The starting design is a nanobody against a YlxR domain-containing protein from the Terrabacteria group, and it has no reliably predicted position on that target. Nothing here was measured: structures and outcomes alike are computed.

Target: MARKKKIPVRTCLGCQEKQSKRELVRIVRTPESEIKLDPTGKANGRGTYVCPSEDCLEKALKKDKLKKALNTGVSEEEKEKIRTEWDQFQK

Starting nanobody: QLQLVESGGGLVQAGGSLRLSCTASGSTRLMGWFRQGPGKEREFVAYIFVDGGMTDYADSVKGRFTISRDNAKNTLYLQMNSLKSEDTAVYYCAALPAGSTPNRLVWGKGTRVTVSS

A model of the two together, with the target as the first chain:
């Protein structure tokens, strides 16, 4: 029997609005310092969250937002990998 | 309810290989493997998108493990090569059902893999 539990709320890195974690897509910095989309929501590491929209993704990828959220630099190659993963997740 | 049934776990010598399987009872959009070693938190191993087949791996298994899927059999595989003692864990199949929102993973019961040195 599933236990009822509080659904955590997280802030979208792109638009800064709060939503249930279940409505957001996670981007993770792994323990090995790799930055990537986490479509399962359960990968190990430090994470940040983005609404499932292209507008919010592009806002989250601007300048230093991911760097600040994940405490590491994010290369343009890593950003493009996230875009590719995002497109696949949205299908 | 989507159900996932794993198989293929067992005892294997370090340096050896195993192939895990997971059959899903219904349509999925993503399938993957996680594992939980003794005294550790469950950790991500690999995933594959059902449409398009894009994959990703945890750094600890890159180059040694290969995730794949047989669409006709609705079956997920994990080929594990060059096994190390730190790969000892219960391996769980996980899936997002077709049409589900993010973070709604369904889990199998797990299959135990023990790597002896």
């Amino acid at each position: 029997m599933a236990r009822k539990k509080k659904i955590p709320v997280r802030t979208c890195l792109g638009c800064q609005e709060k939503q249930s974690k279940r409505e957001l897509v996670r981007i993770v910095r792994t323990p090995e310092s790799e930055i990537k989309l986490d479509p399962t929501g359960k990968a190990n590491g430090r994470g940040t969250y983005v609404c499932p929209s292209e507008d919010c993704l592009e806002k989250a990828l601007k300048k230093d937002k991911l760097k600040k959220a994940l405490n590491t630099g994010v290369s343009e190659e890593e950003k493009e990998k996230i875009r590719t993963e995002w497109d696949q997740f949205q299908k | 309810q989507l159900q996932l049934v794993e198989s293929g776990g067992g005892l294997v010598q370090a340096g050896g290989s195993l192939r895990l399987s997971c059959t899903a009872s219904g349509s999925t959009r993503l399938m993957g493997w996680f594992r939980q070693g003794p005294g550790k938190e469950r950790e991500f191993v690999a995933y594959i998108f059902v449409d398009g087949g894009m994959t990703d791996y945890a750094d600890s298994v890159k180059g040694r493990f290969t995730i794949s899927r047989d669409n006709a059999k609705n079956t997920l595989y994990l080929q594990m090569n060059s096994l190390k003692s730190e790969d000892t864990a219960v391996y769980y199949c996980a899936a997002l059902p077709a049409g589900s929102t993010p973070n709604r993973l369904v889990w199998g019961k797990g299959t135990r893999v023990t790597v002896s040195s």

Numbering runs sequentially along each chain, without an antibody scheme. Each step changes the template, meaning the best design so far.

Q: How does the L30I variant stack up against the template on binding?

A: Behind it, by prediction. Isoleucine keeps this CDR1 position hydrophobic but branches closer to the backbone. Neither version docks convincingly, so contacts cannot explain the drop.

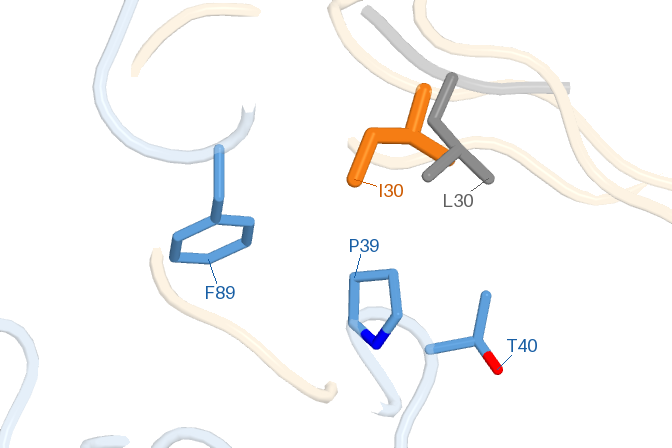
L30I, with the old side chain gray, the new one orange, and target Pro39, Thr40 and Phe89 blue. Here and below, any dashes link polar atoms that lie close in one sampled model; only those that persist from model to model count as bonds in the text.

Q: Would D56Y be preferred for engaging the target?

A: No, the template is predicted to bind better. An aromatic ring replaces an acid at the far edge of CDR2, and the placement stays uncertain.

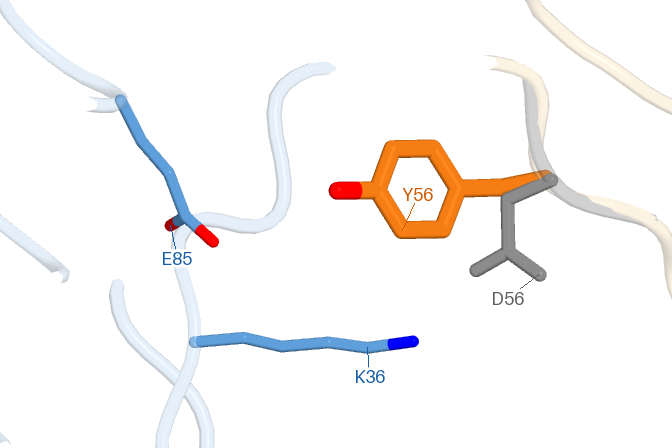
D56Y with target Lys36 and Glu85, the old binder overlaid on the new pose.

Q: Is G52K going to bind the target worse?

A: Yes, that is the prediction. Lysine adds charge and restricts a flexible spot in CDR2, but there is no dependable pose to show which matters.

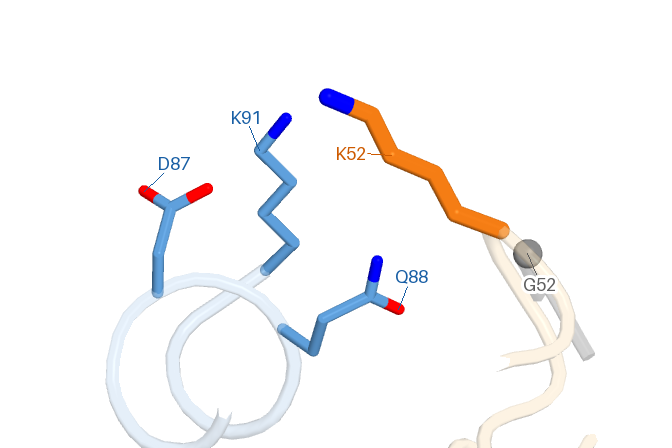
G52K with target Asp87, Gln88 and Lys91.

Q: How does Y47R/L105T compare with the template?

A: It trails in predicted binding. A ring at the start of CDR2 becomes a positive charge and a CDR3 leucine becomes small and polar, leaving the docking unresolved.

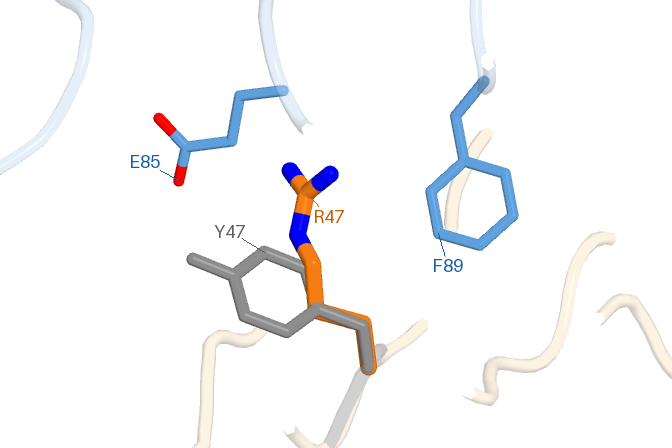
Y47R with target Glu85 and Phe89, the old binder overlaid on the new pose.

Q: Would G52H/D56T be the preferred binder?

A: No, the prediction favors the template. CDR2 gains bulk and loses an acid, still without a clear interface to interpret.

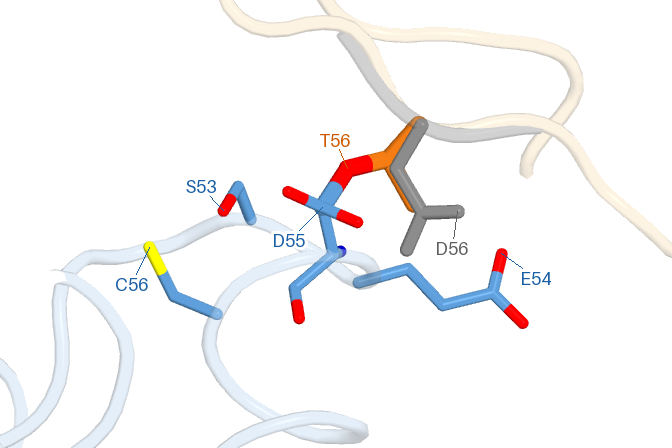
D56T with target Ser53, Glu54 and Asp55, the old binder overlaid on the new pose.

Q: Will D56Q bind worse?

A: Yes, as modelled. Glutamine stays polar but drops the charge. Every replacement of binder Asp56 so far has lost, hinting that the acid is useful, though the poses are too uncertain to confirm it.

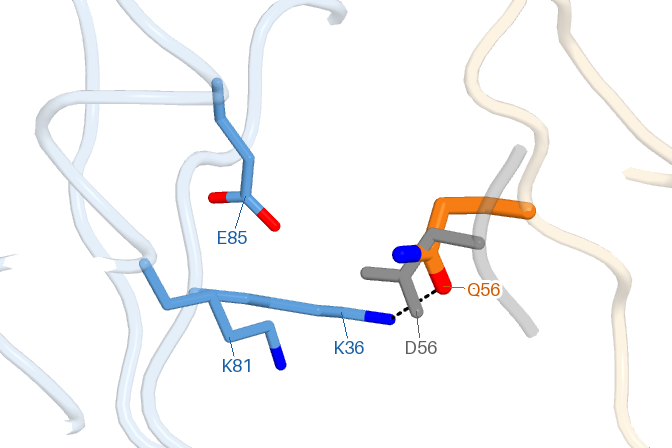
D56Q with target Lys36, Lys81 and Glu85.

Q: Where does L105M stand against the template?

A: Behind it in computed binding. Methionine gives CDR3 a more flexible hydrophobic side chain, but the nanobody still finds no definite site.

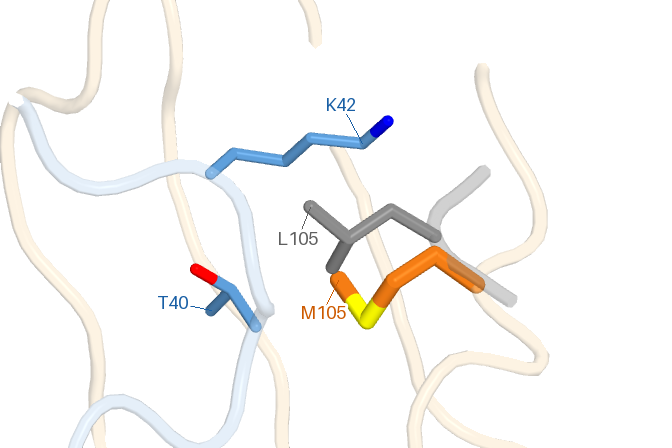
L105M with target Thr40 and Lys42.

Q: Would Y47R alone be preferred?

A: No, the template is expected to bind better. Trading the ring for arginine is unfavorable even with binder Leu105 intact, and no trustworthy contacts say why. The starting design remains the template.

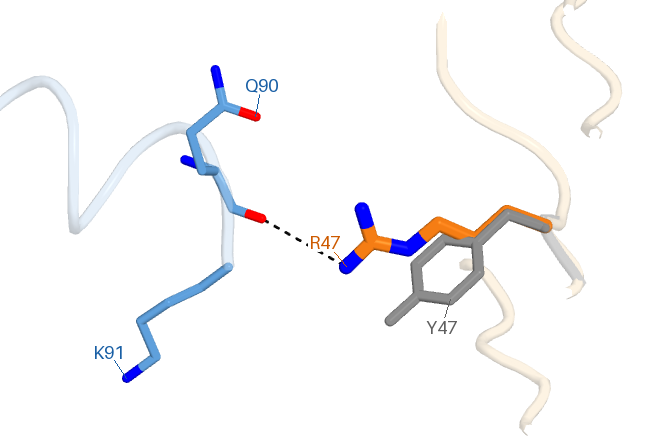
Y47R with target Gln90 and Lys91, the old binder overlaid on the new pose.

Q: Is R104D going to bind worse?

A: No, it is predicted to bind far better. With this CDR3 charge reversed, the nanobody takes a defined position, and its Asp104 forms a salt bridge with target Arg22. That residue sits beside target Lys21 in a helix, so the original arginine was probably repelled by a positive patch that suits aspartate. R104D is carried forward.

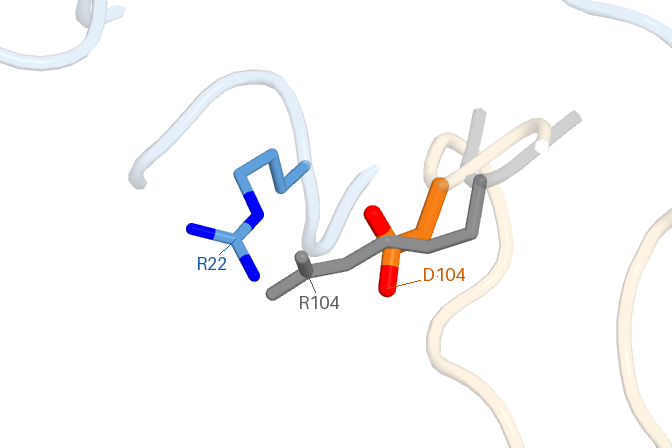
R104D with target Arg22.

Q: How does Y47V stack up against the new template?

A: Far behind, by prediction. Binder Tyr47 rests against Pro39 and Thr40 in a target loop, and with valine the whole pose becomes uncertain. Valine is hydrophobic, but probably too short to cover the surface that the ring reaches.

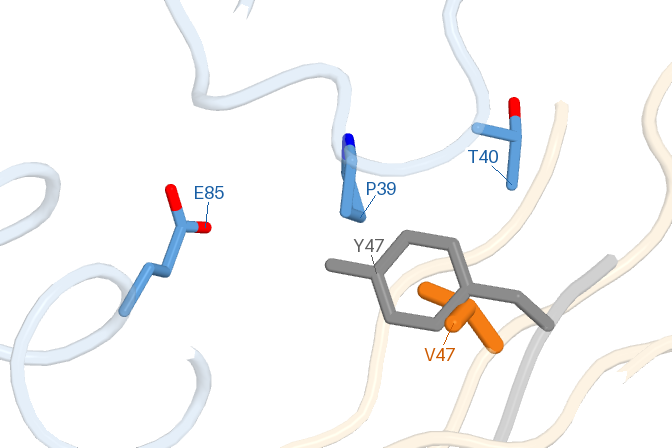
Y47V with target Pro39, Thr40 and Glu85.

Q: Would T101R be preferred for engaging the target?

A: Yes, it is predicted to bind better. Thr101 in CDR3 hydrogen-bonds to the backbone of target Arg22 and touches Glu23. The longer arginine lies against both and forms a salt bridge with Glu23, gains that apparently outweigh its closeness to the positive Arg22. T101R joins the template.

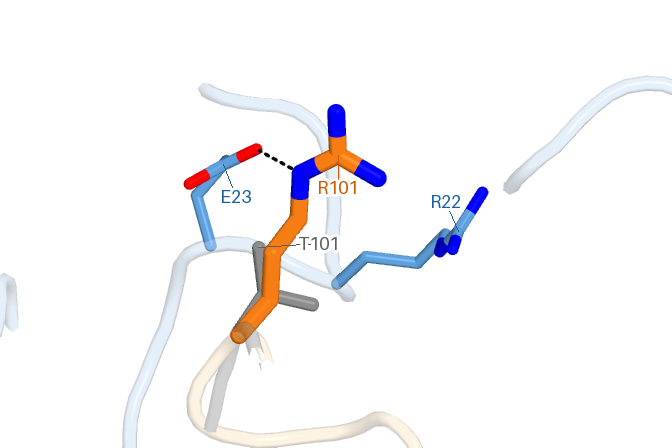
T101R with target Arg22 and Glu23.

Q: Will R101I bind worse?

A: Yes, far worse in the prediction. Arginine's packing and salt bridge on the target helix give way to an unreliable pose. Isoleucine is shorter and its side chain cannot hydrogen-bond, which may make it a poor match for this charged surface.

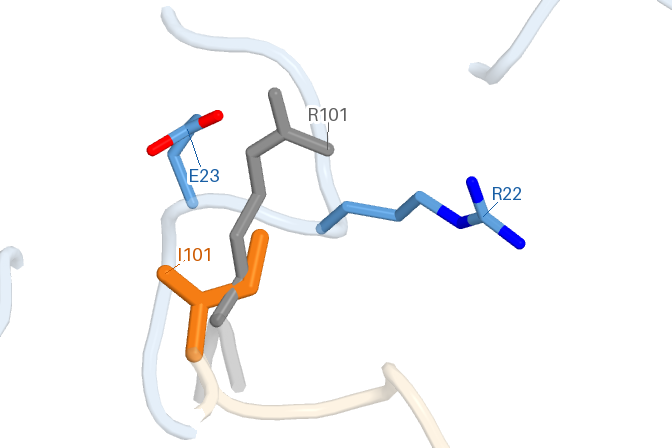
R101I with target Arg22 and Glu23.

Q: How does D51K compare with the template?

A: It falls behind in predicted binding. Asp51 in CDR2 makes a salt bridge with target Lys91, and its backbone hydrogen-bonds to Gln88. Lysine instead pairs with target Asp87, bonds to its backbone and leans on Gln88. Contacts form nearby, but the binder's framework residues Arg42 and Phe44 lose their hold on target Ala43 and Asn44. The new pairing seems to shift the nanobody at a cost elsewhere.

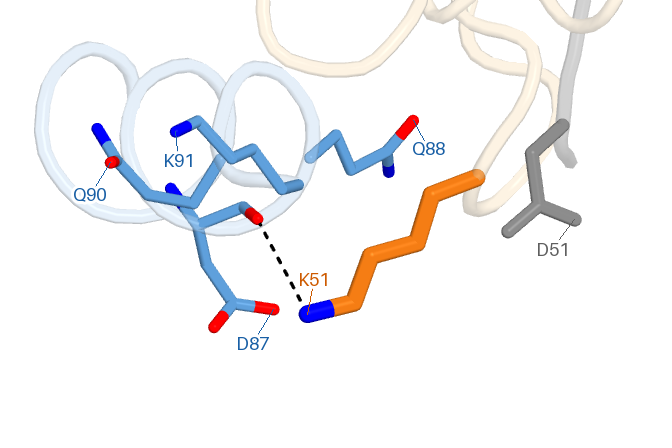
D51K with target Asp87, Gln88 and Lys91.

Q: Would L96I be the preferred binder?

A: No, the template binds better as modelled. Both isomers contact target Phe89 from CDR3, so the local contact does not explain the result. A small repositioning may: the binder gains packing around target Glu85, Phe89 and Lys91 while losing contacts with loop residues Thr40, Ala43 and Asn44.

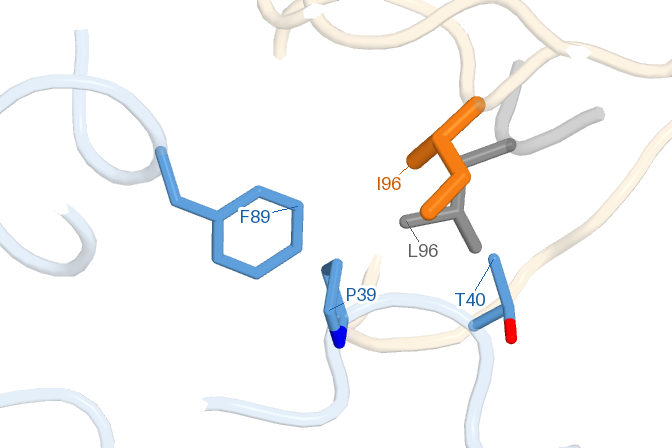
L96I with target Pro39, Thr40 and Phe89.

Q: Is D51Y going to bind worse?

A: Yes, predicted binding is much worse. Tyrosine lies against target Lys91 but cannot replace aspartate's salt bridge, and the framework contacts with target Ala43 and Asn44 disappear again. Together with D51K, this suggests that a small acid here helps keep the nanobody seated.

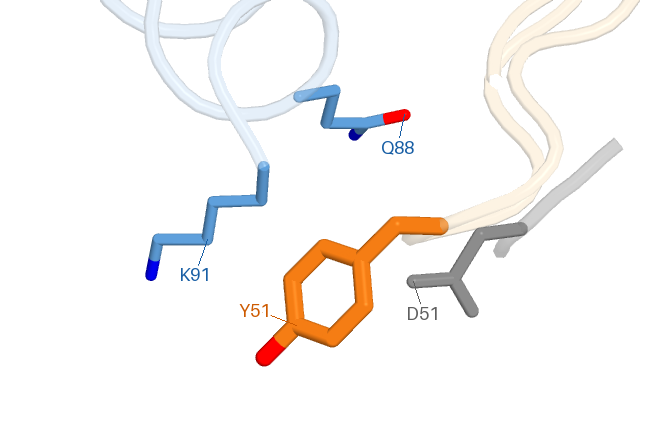
D51Y with target Gln88 and Lys91.

Q: Where does R29G/F49H stand against the template?

A: Far behind in computed binding, with no dependable pose. In the template, Arg29 of CDR1 only grazes target Phe89, whereas Phe49 of CDR2 nestles among target Pro39, Gln88 and Phe89. The smaller, more polar histidine is a plausible cause, but the two changes cannot be separated.

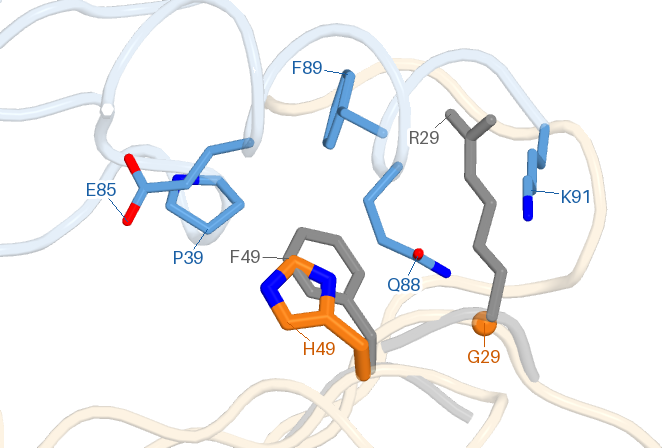
R29G/F49H overlaid on the earlier pose, with target Pro39, Gln88 and Phe89.

Q: Would D51G/N103L be preferred?

A: No, the template is expected to bind far better. Binder Gly51 loses the salt bridge and hardly reaches target Lys91. In CDR3, Asn103 hydrogen-bonds to the backbones of target Lys21 and Arg22, while leucine merely rests on Lys21. The framework contacts with target Ala43 and Asn44 also go. Both changes remove polar links, so either could be responsible.

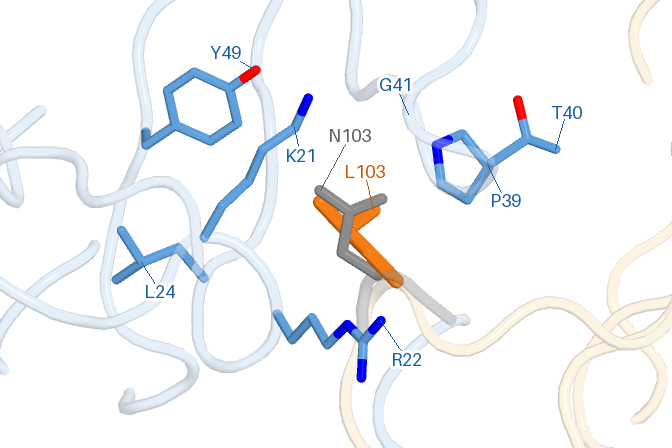
N103L with target Lys21, Arg22 and Leu24.

Q: Will D56Y/P102T bind worse?

A: Yes, far worse by prediction, and the docking becomes uncertain. Binder Asp56 forms a salt bridge with target Lys36, despite lying near the acidic Glu85. Pro102 in CDR3 fits among target Glu23, Val25, Pro52 and Phe89, and probably stiffens its own loop. The pair gives up both a charge partner and a well-packed ring, so neither takes the blame alone.

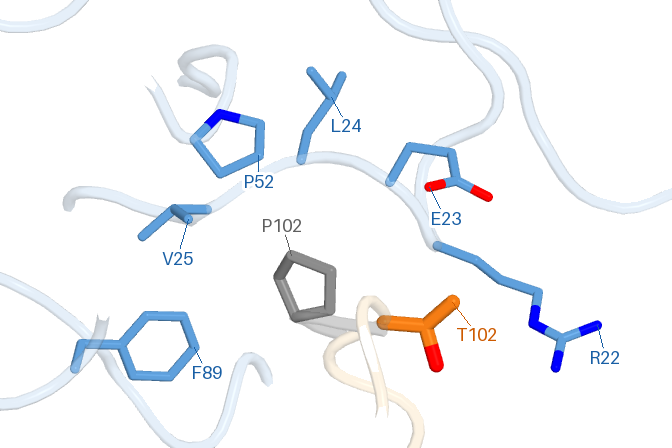
P102T overlaid on the earlier pose, with target Glu23, Val25, Pro52 and Phe89.

Q: How does G52S/R101Y stack up against the template?

A: Ahead of it in predicted binding. Binder Gly52 only brushes target Gln88, whereas serine packs against it and adds a hydrogen bond, although the backbone of binder Asp51 loses its own bond to Gln88. Binder Tyr101 keeps the packing on target Arg22 and Glu23, giving up the salt bridge but also the like-charge encounter. Either change, or both, could supply the gain, and both are kept.

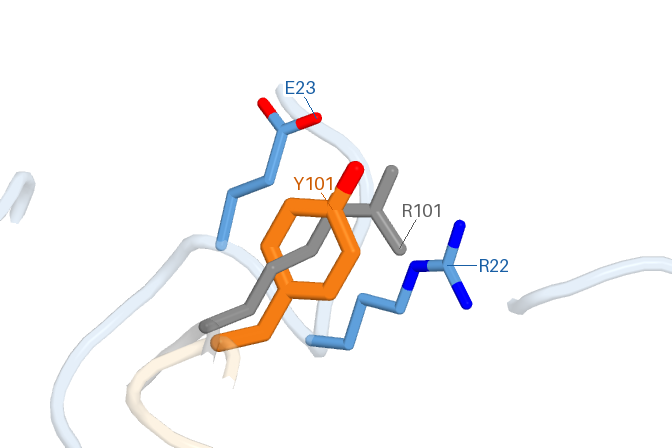
R101Y with target Arg22 and Glu23.

The best design of the series is therefore G52S/T101Y/R104D. It is predicted to bind far better than the start, with moderate confidence in its interface.

Final nanobody: QLQLVESGGGLVQAGGSLRLSCTASGSTRLMGWFRQGPGKEREFVAYIFVDSGMTDYADSVKGRFTISRDNAKNTLYLQMNSLKSEDTAVYYCAALPAGSYPNDLVWGKGTRVTVSS

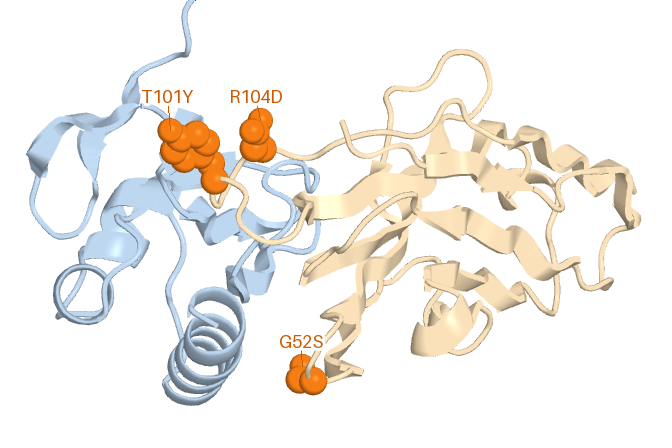
The final complex, with the target pale blue, the binder pale orange and the G52S/T101Y/R104D side chains as orange spheres.

What does this target want from a binder? At its Lys21–Glu23 helix, the predictions favor a CDR3 with proline at 102, hydrogen-bonding asparagine at 103 and a large side chain with a polar tip, tyrosine or arginine, at 101. They strongly favor aspartate over arginine at 104. Its salt bridge is not evident in the final interface, so avoiding positive charge there may matter most.

Around target Pro39, Thr40 and Phe89, the favored designs keep the aromatic binder residues Tyr47 and Phe49, supported by leucines at 30, 96 and 105. In CDR2 they keep aspartate at 51 and 56, the latter paired with target Lys36, and accommodate a small polar serine at 52 against target Gln88.

The predictions argue against shrinking the binder's ring at 47, putting isoleucine at 101, or assuming that isoleucine can stand in for leucine. They also disfavor variants that gain contacts on the target's C-terminal helix while the framework lets go of target Ala43 and Asn44.